The target is a CYTH domain-containing protein from Poribacteria bacterium.

Target sequence: MATNLEFKAHYQSLESLYPRLAELKATHRETVHQTDTYFYVAQVKDAAILETCKPRLKLREISEARHRVTSQDETDEAWLIYYERPNQSESRYSQYQLSKVSDPSTLKALLTVALGIETIVQKQREVWMFKNTRIHLDTVTDLGEFIELETVFQGQTEAEAADEHQHVKRTLHLGTADPVAVSYSDLVMQKS

Starting minibinder: MATPSERFEEIIAEYAEVAEGLSERRASDLRYYFDIARDAIANGDEDVIRSIFFVLDRFARSR

Predicted starting complex, target first:
Amino acid sequence: MATNLEFKAHYQSLESLYPRLAELKATHRETVHQTDTYFYVAQVKDAAILETCKPRLKLREISEARHRVTSQDETDEAWLIYYERPNQSESRYSQYQLSKVSDPSTLKALLTVALGIETIVQKQREVWMFKNTRIHLDTVTDLGEFIELETVFQGQTEAEAADEHQHVKRTLHLGTADPVAVSYSDLVMQKS
Amino acid sequence: MATPSERFEEIIAEYAEVAEGLSERRASDLRYYFDIARDAIANGDEDVIRSIFFVLDRFARSR
């Protein structure tokens, strides 16, 4: 099980972050299209516990945005992801497990029958890196533009991770951003 | 294969044609990106060079 320190916010005009990313000396890693298919999760434990930290199960299908000039459905990489995250506006810890998927079409069909699809979220994600922090500039279909920070724990102390996370938030001026407490899947369902 | 300096000269020439149409804010951002590119090239910082060229390419395509 892995742990991230996460923050998400609406952000008007992601382009305006580039001077701050340059100041931070963050580096661009990739720009990808992601289709996240969220499945209903059977509740095995006390429902009161689940109210504060809703578990999520999603199949993430990833393709490179720069090399896609057609609407051809070609998946370069896929992951089955289970995670739990508090719905809160401030930075929060998330816990997750993931497994790489070799046949996402077959798995999607199986999980659709077994569990049912809750919602589908599509986005273009521009990934920037600063040390252990992934900085995501997201353009989410039907929802708009968002900034997301994920500080990954990889042997550093909790204090070191929190310090890095806050340094990134300050340098990107995210203290004035409009924070988002819920998942993209919740936002998509609210708009329908 | 173009060197980073050669590619930067091409980018400068491309932007010379459009610079006069930029708002003051965008012109200021462009100068800042050029400064970062120059420093990164001088220091041989390949990750920063690649990243700032990515920014400059997207800057050219936006309004």

Nothing here was measured at the bench: all structures and effects on binding are computed predictions.

The first variant carries Tyr33Phe in the binder's second helix, where tyrosine rests against target Tyr18 and Pro19. One would expect it to bind more tightly than the starting design. Phenylalanine keeps those partners and adds target Ala22, while binder Tyr32 and Ile36 now reach target Glu23. This nonpolar patch probably prefers a ring without a hydroxyl, which is costly to bury. The variant becomes the parent sequence, on which further swaps are made.

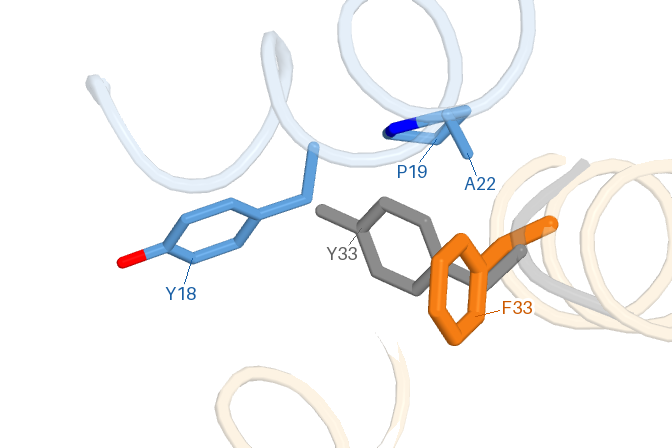
Tyr33Phe beside target Tyr18, Pro19 and Ala22, with the old side chain gray, the new one orange and target residues blue. These views use one predicted model apiece and draw its polar contacts as dashes; the discussion ignores those that don't recur across predictions.

Arg58Gln, in the third helix, replaces an arginine that forms a salt bridge with target Glu126. The swap makes predicted binding no different. Glutamine gives up the bridge and leans on target Tyr18, suggesting that the charge pair adds little or that the new contact offsets it. The parent sequence stays.

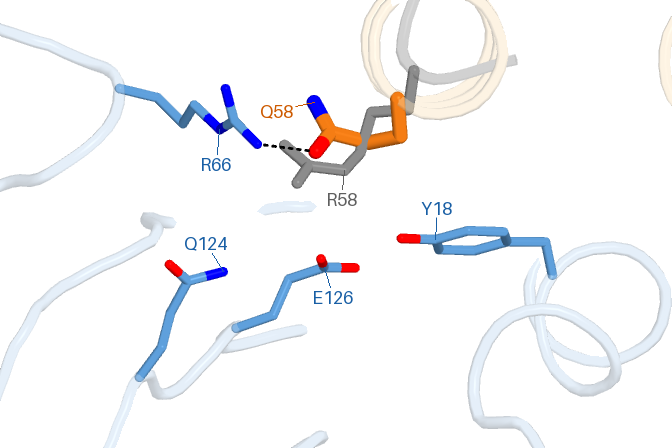
Arg58Gln with target Tyr18, Gln124 and Glu126.

Asp47Glu accompanies Arg58Gln next. Asp47, early in the third helix, touches target Thr27, while Arg58 pairs with target Glu126. The modelled interface binds no differently. Glu47 still meets Thr27 and Gln58 again settles against Tyr18, so a longer acid appears to offer nothing extra. Neither swap is kept.

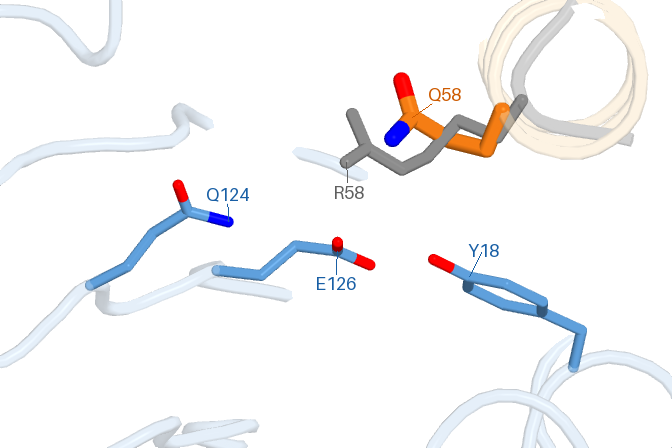
Arg58Gln near target Tyr18, Gln124 and Glu126.

Tyr32Ile and Val55Leu alter the second and third helices. Tyr32 lies against target Pro19 and hydrogen-bonds to target Glu23, and Val55 touches target Tyr18 and Trp128. The predicted effect is that binding gets stronger. Ile32 contacts Pro19 and Glu23 without the hydrogen bond, and Leu55 keeps valine's partners. Elsewhere, binder Asp39 gains a salt bridge with target Lys25, and binder Asp29 reaches Pro19. A snugger nonpolar fit may be responsible, though neither swap can be credited alone. Both enter the parent sequence.

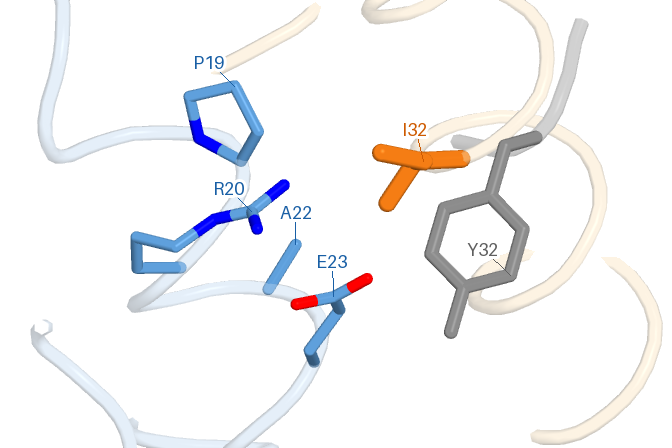
Tyr32Ile beside target Pro19, Ala22 and Glu23.

Ile32Met and Phe54Leu change the isoleucine over target Pro19 and Glu23 and a third-helix ring against target His28, Glu126 and Trp128. This is predicted to be a poorer binder than the parent sequence. Met32 retains only Pro19, and Leu54 only His28. Flexible methionine may sit less firmly than isoleucine, or leucine may suit the strand surface poorly, but the effects cannot be separated. Both are dropped.

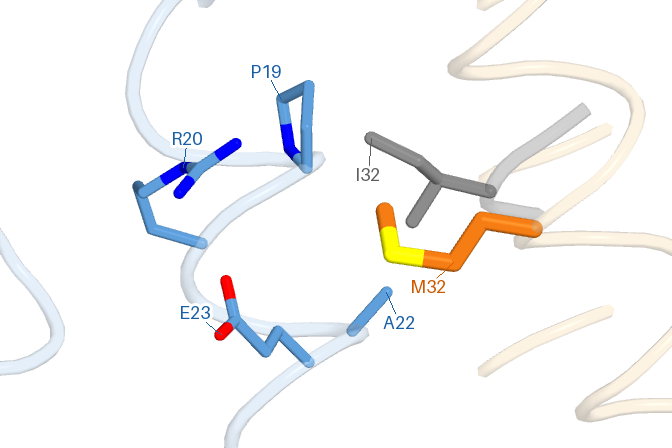
Ile32Met beside target Pro19, Ala22 and Glu23.

Ile36Gln replaces a second-helix residue that covers target Ala22 and Glu23. One would expect this variant to bind more weakly than the parent sequence. Glutamine keeps Glu23 but leaves Ala22, and binder Asp29 and Ile32 lose their target contacts too. A polar amide is probably a poor cover for alanine's methyl group, loosening this stretch of helix. Ile36 stays.

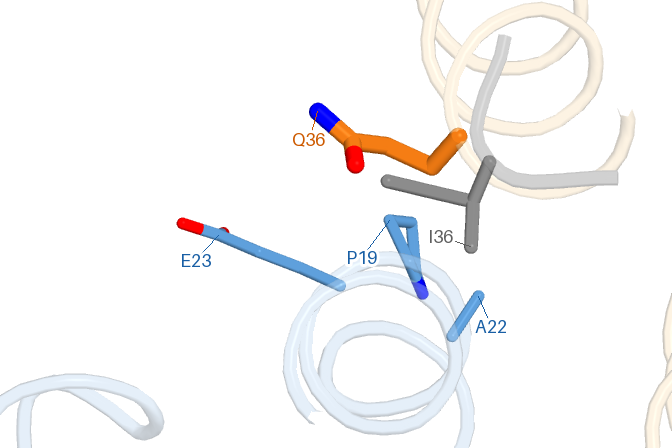
Ile36Gln with target Pro19, Ala22 and Glu23.

Asp29Trp comes with Asp45Glu. Asp29, in the second helix, touches target Pro19, whereas Asp45, in the loop before the third helix, has no lasting target contact. Together they leave predicted binding about the same. Tryptophan spreads across target Glu15, Ser16 and Pro19, and Glu45 forms a salt bridge with target Lys25. The added contacts do not explain the flat result, and the pair is set aside.

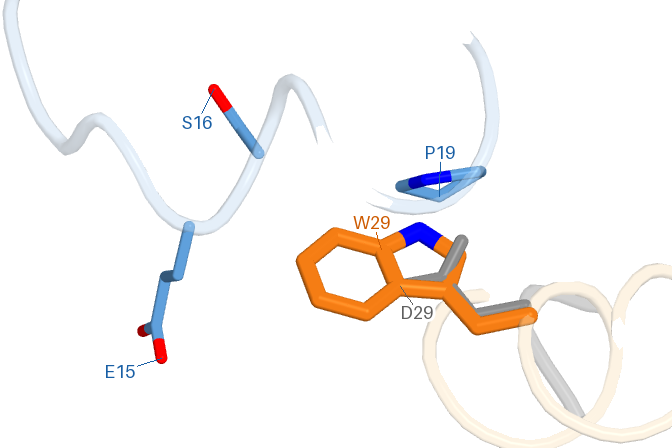
Asp29Trp with target Glu15, Ser16 and Pro19.

Asp29Glu and Phe33Ile both fall in the second helix, where Asp29 meets target Pro19 and Phe33 spans target Tyr18, Pro19 and Ala22. The modelled interface binds far worse. Glu29 still touches Pro19, but Ile33 keeps only that proline, and binder Ile32 slips off it. The missing ring is the likelier cause, since isoleucine is nonpolar but lacks its reach and flat face. Neither swap is adopted.

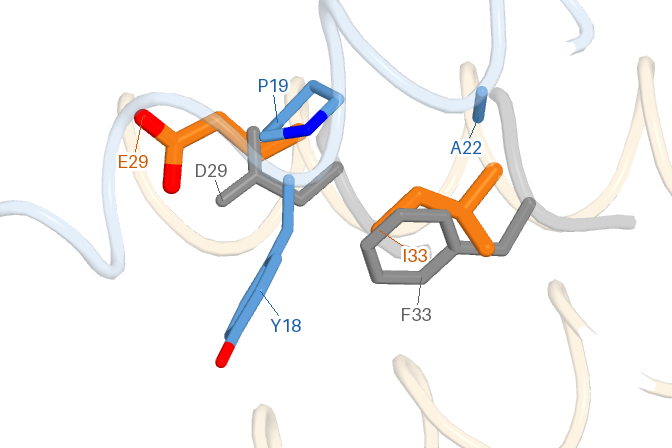
Phe33Ile and Asp29Glu near target Tyr18, Pro19 and Ala22.

Ile12Lys, in the first helix, is paired with Asp45Glu in the loop, and neither original residue touches the target consistently. The expected effect is that binding gets stronger. Lys12 also stays clear of the target, while Glu45 lies against target Lys25 and forms a salt bridge, plausibly thanks to its extra methylene. Yet the same bridge brought no net gain alongside Asp29Trp, so an indirect contribution from Lys12 remains possible. Both join the parent sequence.

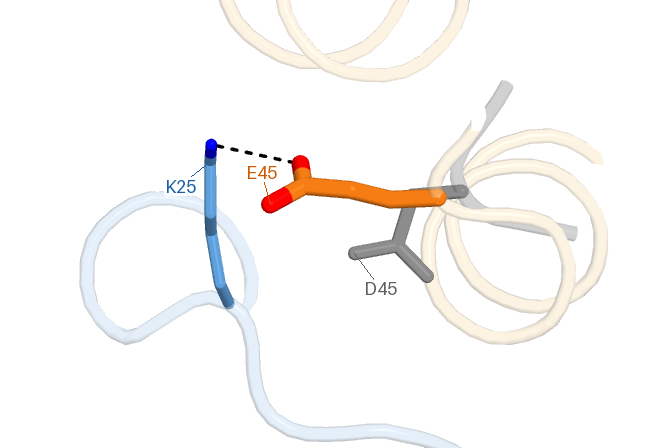
Asp45Glu with target Lys25.

Asp47Glu and Arg58Gln return on this updated background. Asp47 touches target Thr27, and Arg58 now lies against and hydrogen-bonds to target Tyr18, besides pairing with target Glu126. The variant is predicted to be on par with the parent sequence. Glu47 keeps Thr27, while Gln58 merely rests on Tyr18. Arginine's polar bonds again seem dispensable, perhaps because water competes for them. The parent sequence is unchanged.

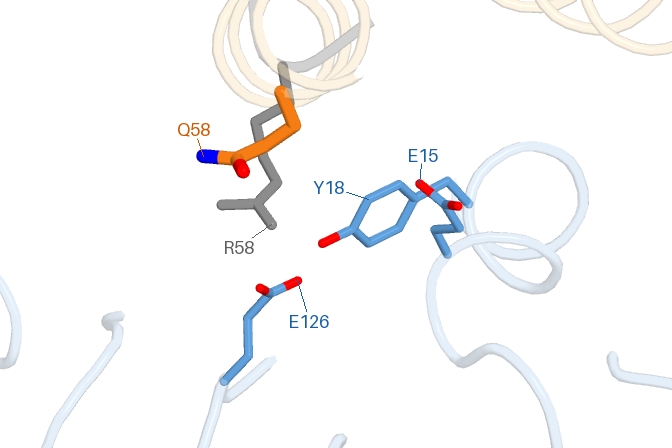
Arg58Gln with target Glu15, Tyr18 and Glu126.

Ile36Val and Asp47Glu change the residue covering target Ala22 and Glu23 and the one beside target Thr27. One would expect binding about as tight as the parent sequence's. Valine loses Glu23 but holds Ala22, and Glu47 stays on Thr27. Glutamine at 36 did the reverse, so nonpolar cover for Ala22 looks like this position's main job. Neither swap is carried forward.

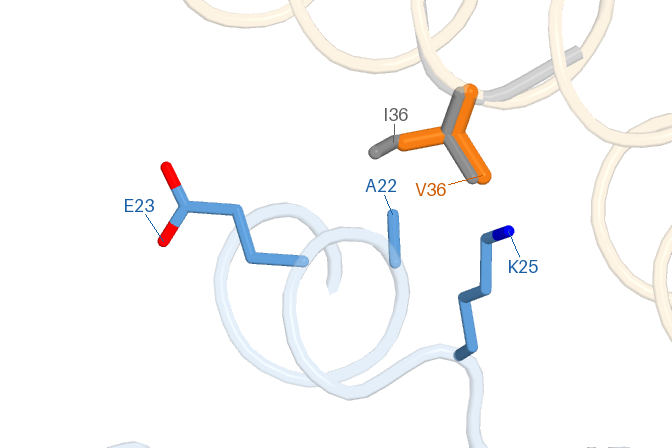
Ile36Val beside target Ala22, Glu23 and Lys25.

Asp29Ala is combined with Ser51Leu. Asp29 touches target Pro19, while Ser51, in the third helix, nestles against target Thr27 and Trp128 and hydrogen-bonds to the backbone of target His28. The pair makes predicted binding much weaker. The binder cannot be placed reliably, so its new contacts are unknown. Ser51Leu is the stronger suspect, because leucine has no hydroxyl and needs more room against the strand. Both are discarded.

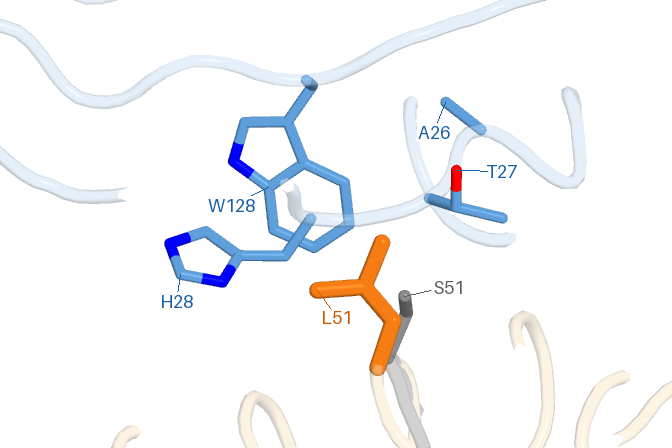
Ser51Leu, overlaid on the earlier pose, near target Thr27, His28 and Trp128.

Arg50Asn and Phe54Gln sit a turn apart in the third helix. Arg50 hydrogen-bonds to the backbone of target His28, and Phe54 contacts His28 along with target Glu126 and Trp128. The modelled interface binds no differently. Asn50 loses steady contact, and Gln54 touches only His28 but hydrogen-bonds to it. That bond, which leucine could not make, may compensate for the missing ring. The parent sequence stands.

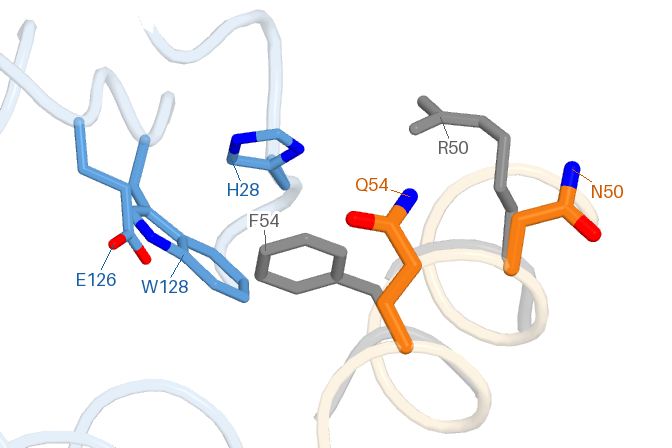
Phe54Gln and Arg50Asn with target His28, Glu126 and Trp128.

Phe33Asn and Asp39Asn, both in the second helix, replace the ring over target Tyr18, Pro19 and Ala22 and an acid paired with target Lys25. The predicted effect is that binding gets far weaker. No trustworthy arrangement of the complex emerges. Small, polar asparagine probably cannot cover the ring's patch, consistent with the Phe33Ile variant, though losing the charge at 39 may also matter. Neither is retained.

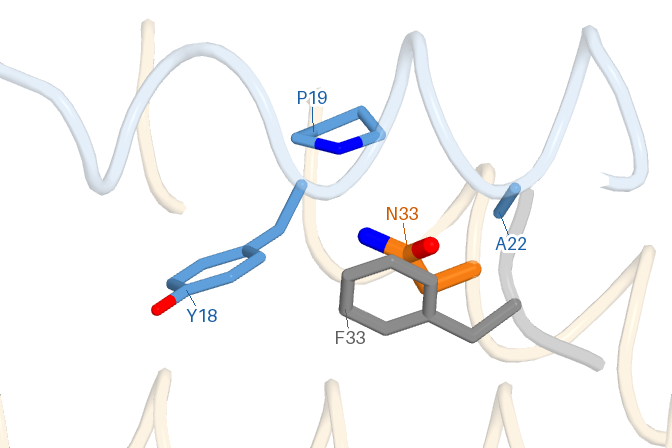
Phe33Asn near target Tyr18, Pro19 and Ala22.

Ile52Trp and Ser62Tyr alter the third helix, where Ile52 touches target Ala22 and Ser62 only grazes target Glu15. This is expected to be a much poorer binder than the parent sequence. Tyr62 settles against Glu15, but Trp52 makes no steady target contact, and binder Ile32 loses target Glu23. Tryptophan may be too bulky at 52 and disturb the seating of the helices, although the tyrosine could share the blame. Both are dropped.

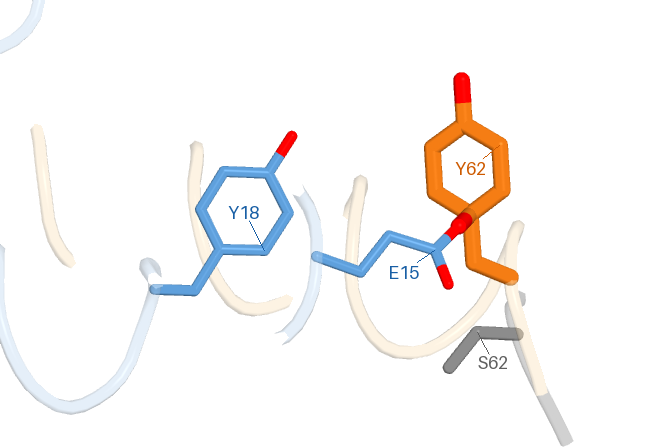
Ser62Tyr with target Glu15 and Tyr18.

Ile32Arg and Arg58Thr replace the isoleucine on target Pro19 and Glu23 and the arginine bonded to target Tyr18 and Glu126. This variant is expected to bind much more weakly than the parent sequence. Arg32 keeps both partners and adds a salt bridge to Glu23, while Thr58 touches Tyr18 without the polar bonds. Glutamine lost those bonds harmlessly, so the contacts explain little. Arginine's flexibility at 32, or threonine's poor fit in a helix, may be the cost. The parent sequence stays.

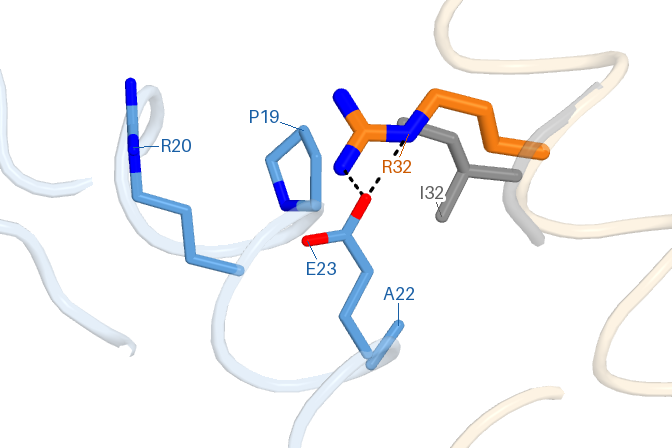
Ile32Arg beside target Pro19, Arg20 and Glu23.

Leu55Phe changes the third-helix residue that meets target Tyr18 and Trp128. The swap makes predicted binding far weaker. Phenylalanine keeps those partners and also reaches target Leu21 and Ala22, so lost contact is not the explanation. The ring probably overfills a space that accommodates valine or leucine. Leu55 remains.

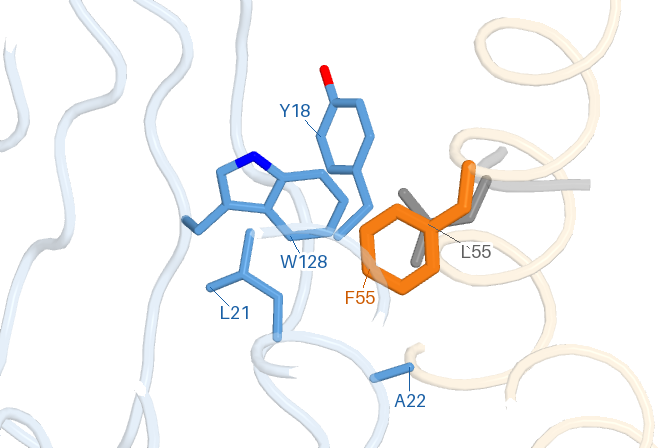
Leu55Phe among target Tyr18, Leu21, Ala22 and Trp128.

Asp47Arg and Ile52Pro change third-helix residues that touch target Thr27 and Ala22, respectively. The variant is predicted to bind far worse, and its position on the target is too uncertain to give contacts. Proline lacks the backbone NH that a helix needs and probably distorts this one, while the charge reversal near target Lys25 may add to the damage. Neither swap is kept.

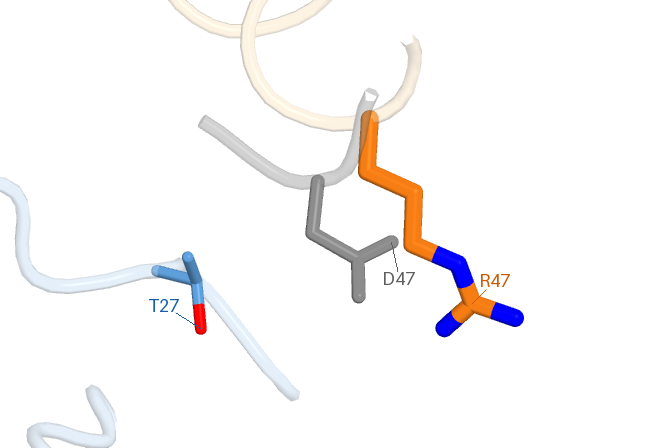
Asp47Arg, overlaid on the earlier pose, beside target Thr27.

The best design overall carries Ile12Lys, Tyr32Ile, Tyr33Phe, Asp45Glu and Val55Leu. It is predicted to bind far better than the starting design, with a confidently modelled interface.

Final sequence: MATPSERFEEIKAEYAEVAEGLSERRASDLRIFFDIARDAIANGEEDVIRSIFFLLDRFARSR

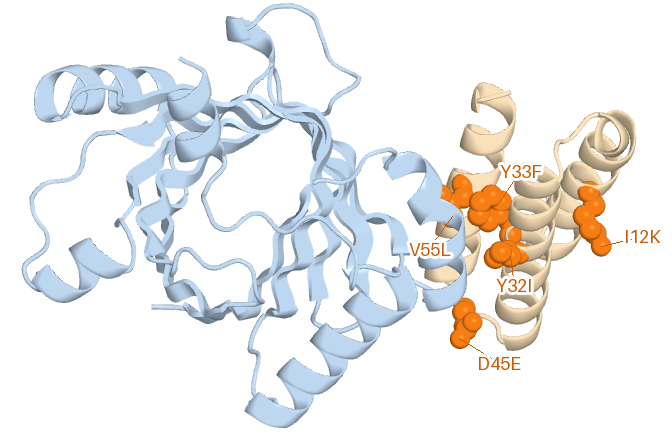
The final complex, with the target pale blue, the binder pale orange and side chains that differ from the start as orange spheres.

The predictions favor well-fitted nonpolar side chains over the target helix bearing Tyr18, Pro19 and Ala22: phenylalanine at binder position 33, isoleucine or valine at 36, and leucine at 55, which also meets target Trp128. Isoleucine at 32 and 52 and a small serine at 51, bonded to the target His28 backbone, appear suitable too, as do acids at 39 and 45 facing target Lys25, though this evidence comes from paired swaps. Binder positions 47 and 58 are more forgiving, accepting glutamate and glutamine respectively, and 54 takes glutamine when 50 is asparagine.

The predictions argue against glutamine at 36 and phenylalanine at 55 and, less directly, against removing the ring at 33, adding bulk at 51 or 52, or putting proline in the third helix. On this target, fit appears to matter more than simply adding contacts or salt bridges.